Substitutions in a nanobody against a Funneliformis protein

The target is 16453_t:CDS:1 from Funneliformis, possibly a single domain of it: MNYLNTVNSNIHTAEAIFENPSKLPTVITGHIRFTSISQNKTNVSGKLDSGIFDQEAAYYHFKIIDRSKKLIYDLTADGLTEWSVKVPGTTSFQHDFDKLPIIEIVDQFFEVNHSKKGTVGMTMIKPI

The starting nanobody, numbered sequentially along the chain like the target: QVQLVESGGRLVQTGGSLRLSCAASGDTSNLQIIGWFRQAPGKEREFVAAINLILDSTYYADSVAGRFTISRDNAKNTVALQMNSLKPEDTAIYYCAADDLYRGYGVFVYWGQGTQVTVSS

A model of the two together, with the target as the first chain:
Amino acid sequence: MNYLNTVNSNIHTAEAIFENPSKLPTVITGHIRFTSISQNKTNVSGKLDSGIFDQEAAYYHFKIIDRSKKLIYDLTADGLTEWSVKVPGTTSFQHDFDKLPIIEIVDQFFEVNHSKKGTVGMTMIKPI
Amino acid sequence: QVQLVESGGRLVQTGGSLRLSCAASGDTSNLQIIGWFRQAPGKEREFVAAINLILDSTYYADSVAGRFTISRDNAKNTVALQMNSLKPEDTAIYYCAADDLYRGYGVFVYWGQGTQVTVSS
């Protein structure tokens, strides 16, 4: 029973923000918001603004991974699929996930993975 | 934990060519983008060129496009900048820089100490 002293978490929202301060043209940019619906349910919504170079949406996968790149949750496989490529980014997307407690994803990483190129974007999920 | 070391800077004549090299050491497994920046006396540091190691794509500032070429040695995480048709305005300290995947993709957080390039008339 090595819980948690933890966190008396009041975390209701978190975000992953992809920034490009060096203004390089193929770097992923965008904003992903995570909003707790209940203790085990989270809405994930967002949009990528740049860094999408492939017209084929099926090559892109959104994932949550830990600091060692171990998969925590495959958002695309579990329903985050209602979006299109709109070069240089995406249309807006959102999905409600029934088994995704927001506390388990804070301080983990939101990953954009291209099935042929690997990780093309990765940034920390931070509480708001 | 990553160290970047530039080499190759020297005095050259206008119209000449020069090759800079950037060697990365330490825990380089999470480097995604390596680039070159330069700073002339009294000016802000400016972007010169970058290579995205994931996409194998290259990017150049307008002021150097067509004259400079960035390339990599896949075996060593070593990146070179070939500079042709050099002009006096290319005189600057040239810095190698790299990102770290965990600190932000495309966010340059590692910097070398720089190598001086001087282009004489």
């Amino acid at each position: 029973m090595n819980y948690l002293n933890t966190v008396n978490s009041n975390i209701h929202t978190a975000e992953a923000i992809f920034e490009n301060p060096s203004k390089l043209p193929t770097v992923i940019t965008g904003h992903i918001r995570f909003t707790s619906i209940s203790q085990n349910k989270t809405n994930v919504s967002g949009k990528l603004d740049s860094g999408i170079f492939d017209q084929e949406a099926a090559y892109y996968h959104f994932k949550i991974i830990d600091r060692s790149k171990k998969l925590i949750y495959d958002l695309t496989a579990d329903g985050l699929t209602e979006w299109s490529v709109k070069v240089p980014g995406t249309t807006s997307f959102q999905h409600d996930f029934d088994k995704l407690p927001i506390i388990e994803i804070v301080d983990q990483f939101f990953e954009v993975n291209h099935s042929k190129k690997g990780t093309v974007g990765m940034t920390m999920i931070k509480p708001i | 934990q990553v160290q970047l070391v530039e080499s190759g800077g020297r005095l050259v004549q206008t119209g000449g060519s020069l090759r800079l090299s950037c060697a990365a050491s330490g825990d380089t497994s999470n480097l995604q983008i390596i680039g070159w920046f330069r700073q002339a006396p009294g000016k802000e540091r400016e972007f010169v060129a970058a290579i995205n190691l994931i996409l194998d794509s290259t990017y150049y500032a307008d002021s150097v496009a067509g004259r400079f070429t960035i390339s990599r040695d896949n075996a060593k995480n070593t990146v070179a900048l070939q500079m042709n048709s050099l002009k006096p305005e290319d005189t600057a300290i040239y810095y190698c820089a790299a990102d770290d995947l965990y600190r932000g993709y495309g966010v340059f957080v590692y910097w070398g100490q720089g190598t001086q390039v001087t282009v004489s008339s």

All structures and binding outcomes here are computational predictions, not measurements.

We begin with D99I, in the binder's CDR3, where the aspartate has no stable contact with the target. The outcome of D99I is a predicted gain in binding over the starting design. The isoleucine only grazes target S22, but its surroundings shift. Binder N52 gains a hydrogen bond to target T26, while binder Y105 leaves target V120, settles against F18 and hydrogen-bonds to the backbone of I28. The benefit is probably indirect, with the removal of a charge letting the loop sit better. This variant becomes the reference, the best design so far, on which further substitutions are made.

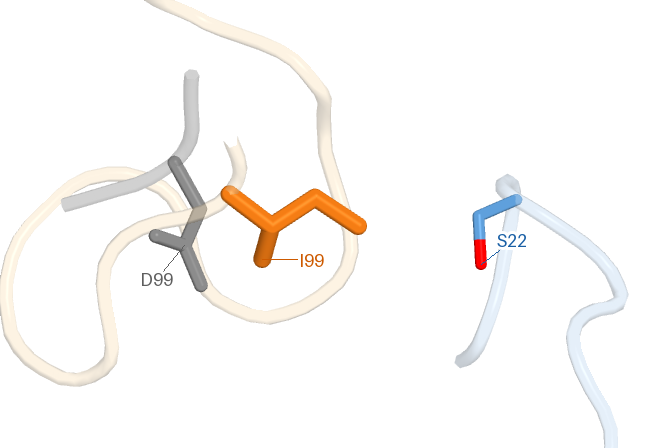
Binder substitution D99I near target S22, with the old side chain in gray, the new one in orange and target residues in blue. Throughout, dashed lines are the polar contacts of just the one model drawn; the text follows the consensus of the predictions, so the two can differ.

Y105M replaces the CDR3 tyrosine that lies against target F18, V27 and G121 and hydrogen-bonds to the I28 backbone. By prediction, Y105M is likely a setback. The methionine merely brushes target E19, P21 and T123, and a new contact between binder I54 and target V120 does not compensate. Methionine is hydrophobic but has neither a flat ring nor a hydroxyl, which suggests that this site wants more than a greasy side chain. The reference keeps Y105.

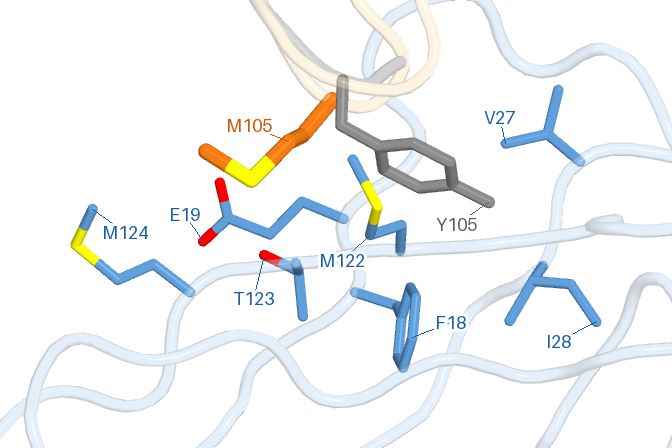
Y105M with target F18, E19, V27, I28 and M122 to M124.

L101T alters a CDR3 leucine that rests on target T119. With L101T, the modelled binder may well bind the target far less avidly. The threonine makes only glancing contact with target M122. Being shorter and more polar, it presumably cannot cover this target strand as leucine does, so L101 stays.

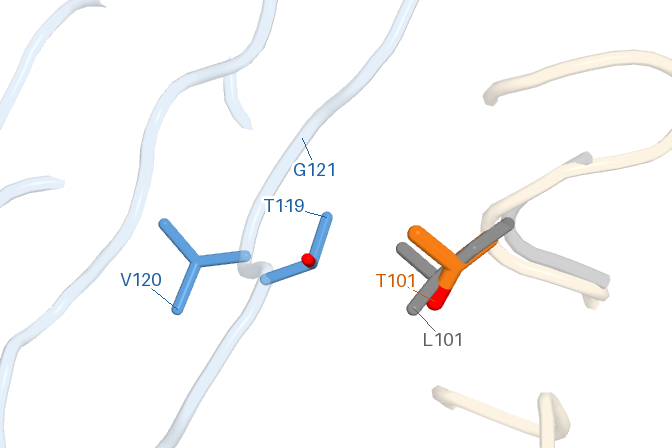
L101T beside target T119, V120 and G121.

N52Q+Y105W lengthens the CDR2 asparagine that hydrogen-bonds to target T26 and enlarges the tyrosine lying on target F18, V27 and G121. In this variant, the predicted interaction with the target is greatly weakened. The complex has no reliable placement, so there are no new contacts to read. Glutamine may overreach its partner, or tryptophan may be too bulky, but the two effects cannot be separated. Neither substitution is kept.

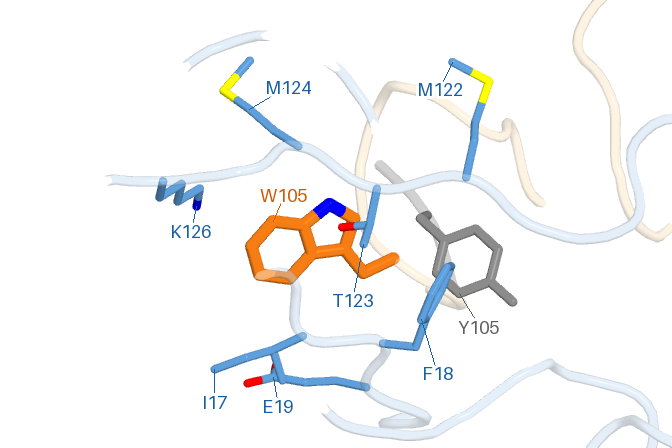
Y105W with target I17 to E19, M122 to M124 and K126.

I54R+Y105V puts a positive charge in place of the CDR2 isoleucine that leans on target K117, and a small branched side chain in place of the tyrosine at the target's F18 patch. The pair seems to diminish predicted affinity sharply. Here too the binder's position is uncertain. Arginine could be repelled by the lysine, and valine cannot supply the tyrosine's ring or hydrogen bond, so either or both may be responsible. The reference stands.

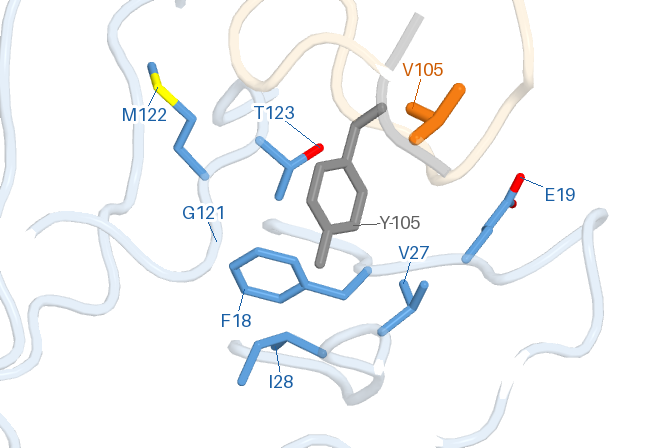
Y105V with target F18, E19, V27, I28 and G121 to T123.

I54E, on its own, places a negative charge where the isoleucine meets target K117. For I54E, computed binding to the target is much lower, and no trustworthy arrangement of the complex emerges. One might expect a salt bridge, but much of a lysine side chain is hydrocarbon. The isoleucine probably uses that nonpolar stem, where a carboxylate would shed water for little return. The glutamate is discarded.

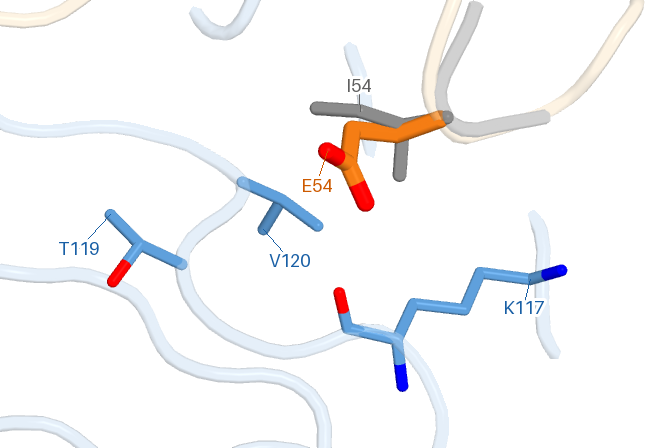
I54E near target K117, T119 and V120.

L55I swaps isomers at the neighboring CDR2 position, where leucine touches target T26, F53 and K117. The outcome of L55I is a gain in predicted binding. Isoleucine keeps the same partners, and binder I54 now also reaches target V120. Moving the branch closer to the backbone may refine the loop's fit while preserving its hydrophobic character. L55I joins D99I in the reference.

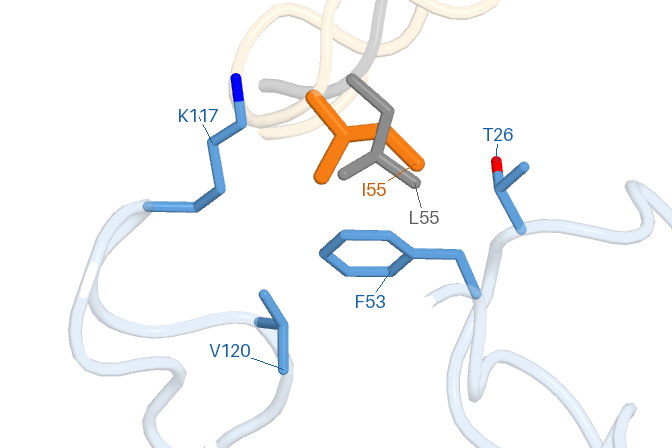
L55I among target T26, F53, K117 and V120.

I99Q+F108L changes the CDR3 isoleucine that skims target S22 and L24, along with the phenylalanine that presses on those same residues. Computationally, I99Q+F108L is likely a major setback, and it leaves no dependable picture of the interface. Making one side chain polar and shrinking the other could strip the nonpolar cover from target L24, although we cannot say which matters more. The reference retains I99 and F108.

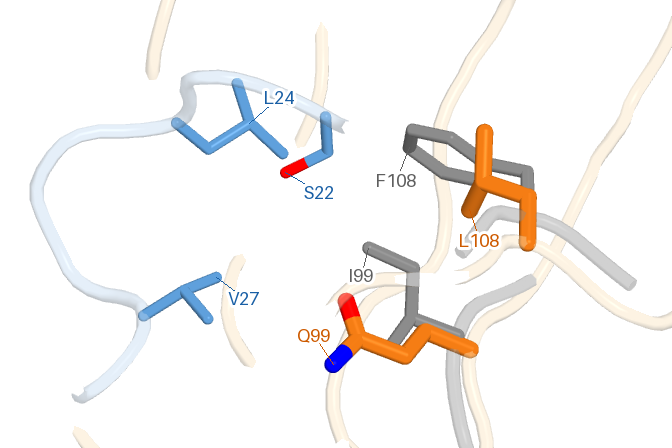
I99Q+F108L, overlaid on the reference pose, with target S22, L24 and V27.

Y105G removes the whole side chain that contacts target F18, V27 and G121 and bonds to the I28 backbone. With Y105G, the binder may well bind less avidly, according to the prediction. Glycine only skirts target E19 and P21. Binder I55 also loses target K117, and binder Y102 exchanges target R67 and F109 for K69. Taken with the methionine result, this suggests that the tyrosine both fills its own site and steadies contacts farther away. Y105 is retained.

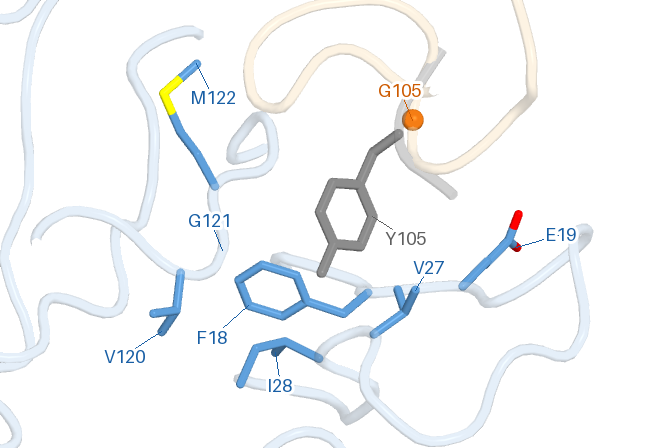
Y105G with target F18, E19, V27, I28 and V120 to M122.

I54V+S57E trims the CDR2 isoleucine on target K117 and V120 and adds a charge in place of a serine that lightly touches target T26. In this variant, the modelled interaction with the target is strengthened. Valine holds K117 but gives up V120, and glutamate just reaches target F53. Around target T26, binder I33 and N52 gain packing and Y59 gains a hydrogen bond, while I55 loses contact. Binder Y102 also parts from target R67 and F109. Valine's nonpolar character plausibly suits the lysine stem, but this comparison alone cannot divide the credit. Both substitutions enter the reference.

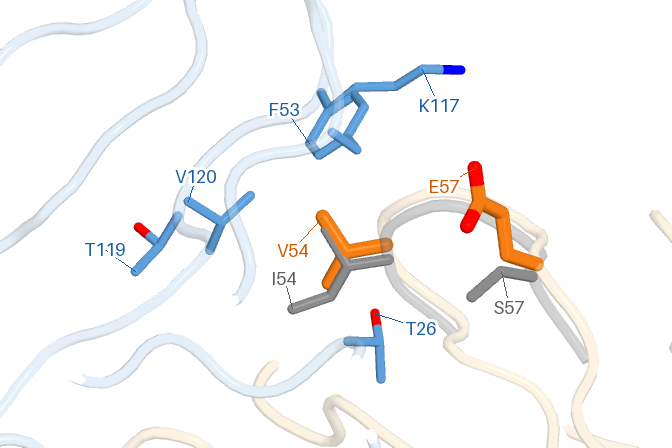
I54V+S57E with target T26, F53, K117, T119 and V120.

V54S+Y105I makes the residue on target K117 small and polar and replaces the tyrosine on target F18, V27 and G121 with an aliphatic side chain. V54S+Y105I seems to reduce expected affinity severely. The binder cannot be placed with confidence. The result fits a need for a nonpolar residue at 54 and for tyrosine at 105, without testing either separately. The reference is unchanged.

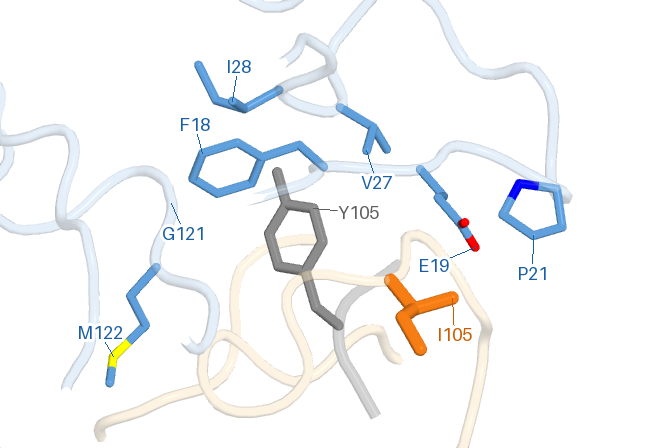
Y105I with target F18, E19, P21, V27, I28, G121 and M122.

Y102L concerns another CDR3 tyrosine, which in the reference sits against target K69 and M122. For Y102L, predicted binding to the target is higher. Leucine keeps M122 and trades K69 for R67 and F109, while its binder neighbor L101 gains target G121 and M122. At target T26, binder I55 regains packing as I33, N52 and Y59 lose theirs. The compact leucine probably fits better between the target's phenylalanine and methionine and lets L101 draw closer. Y102L is carried into the reference.

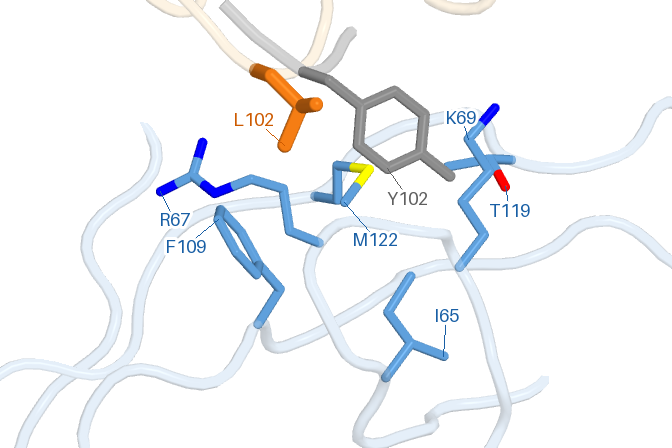
Y102L with target I65, R67, K69, F109, T119 and M122.

V54K+G106H puts lysine in place of the valine on target K117 and adds a side chain to the CDR3 glycine whose backbone hydrogen-bonds to that of target S22. The outcome is a large predicted loss of binding, with no credible pose for the complex. Lysine would face a like charge, and histidine might crowd a close backbone approach or distort the loop. Either explanation could hold, and neither substitution is adopted.

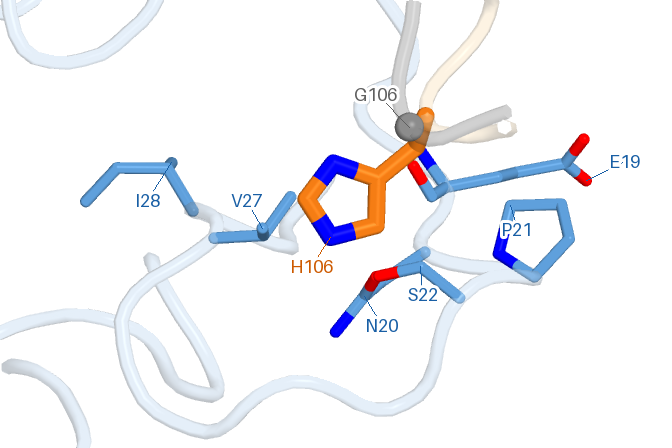
G106H, overlaid on the reference pose, with target E19 to S22, V27 and I28.

E57S restores the original CDR2 serine in place of a glutamate that now only grazes target T26. In predicted binding, E57S is likely a wash. Serine touches T26 just as lightly, and binder A50 picks up target L24. Position 57 therefore appears to contribute little, which points to I54V as the more probable source of the earlier paired gain, though the background has since changed. The reference keeps E57.

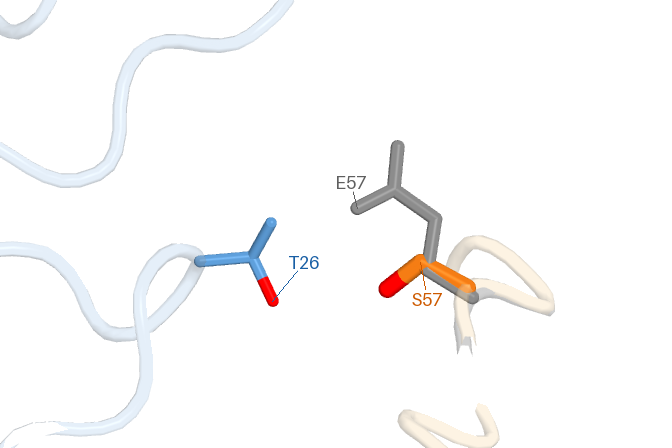
E57S beside target T26.

I33G deletes the CDR1 side chain that lies against target L24. With I33G, the modelled binder may well hold the target less avidly. Glycine scarcely reaches L24, and binder F47 and F108 lose their contacts with it too. Binder N52 moves onto L24 but forfeits its hydrogen bond to target T26, and new contacts from binder V54 to target V120 and E57 to T26 do not make up the loss. I33 seems to support a whole hydrophobic cradle around the target leucine, and it stays.

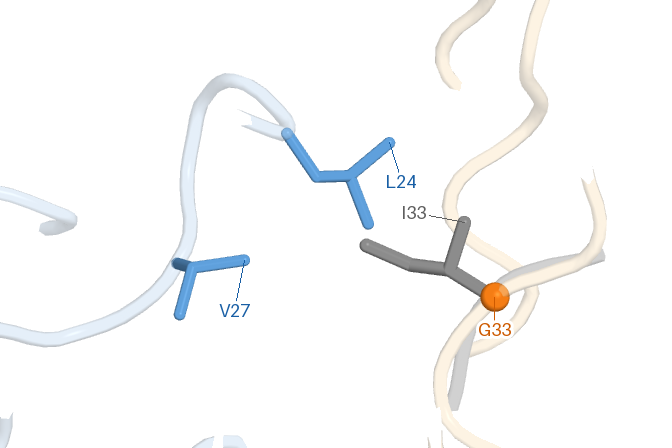
I33G with target L24 and V27.

The best design overall is D99I+L55I+I54V+S57E+Y102L, which has a confidently modelled interface and is predicted to bind far better than the start. Its sequence is: QVQLVESGGRLVQTGGSLRLSCAASGDTSNLQIIGWFRQAPGKEREFVAAINLVIDETYYADSVAGRFTISRDNAKNTVALQMNSLKPEDTAIYYCAAIDLLRGYGVFVYWGQGTQVTVSS

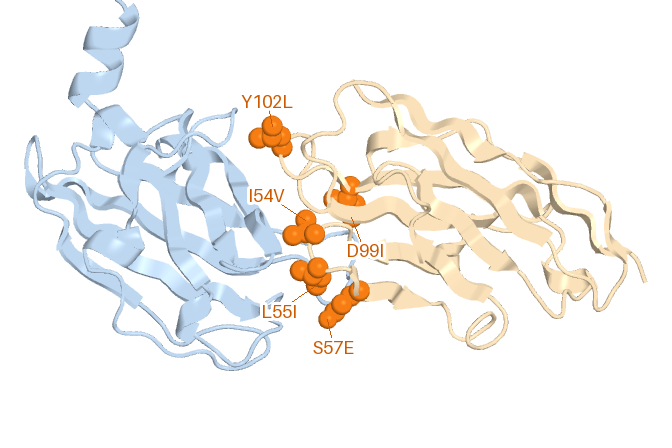
The final complex, with the target in pale blue, the binder in pale orange and the side chains that differ from the start as orange spheres.

For this target, the predictions favor close nonpolar packing held in register by hydrogen bonds. In the binder's CDR3, they favor tyrosine at 105, against target F18, V27 and the I28 backbone, and leucines at 101 and 102, covering target T119, G121, M122, F109 and R67. Isoleucine is preferred to aspartate at 99. Target L24 is best enclosed by hydrophobic side chains, here binder I33, F47, Y59 and F108. In CDR2, valine at 54 and isoleucine at 55 suit the surface around target K117 and F53, while 57 accepts either serine or glutamate. The hydrogen bonds from binder N52 and Y59 to target T26, and from G106 to the S22 backbone, look worth preserving, though none is tested in isolation.

The predictions disfavor replacing Y105, putting a short polar residue at 101, removing the side chain at 33, and placing a charge at 54, even one that appears to complement target K117. The evidence against positive or small polar residues at 54, and against changes at 52, 106 and 108, comes only from paired substitutions and is less certain.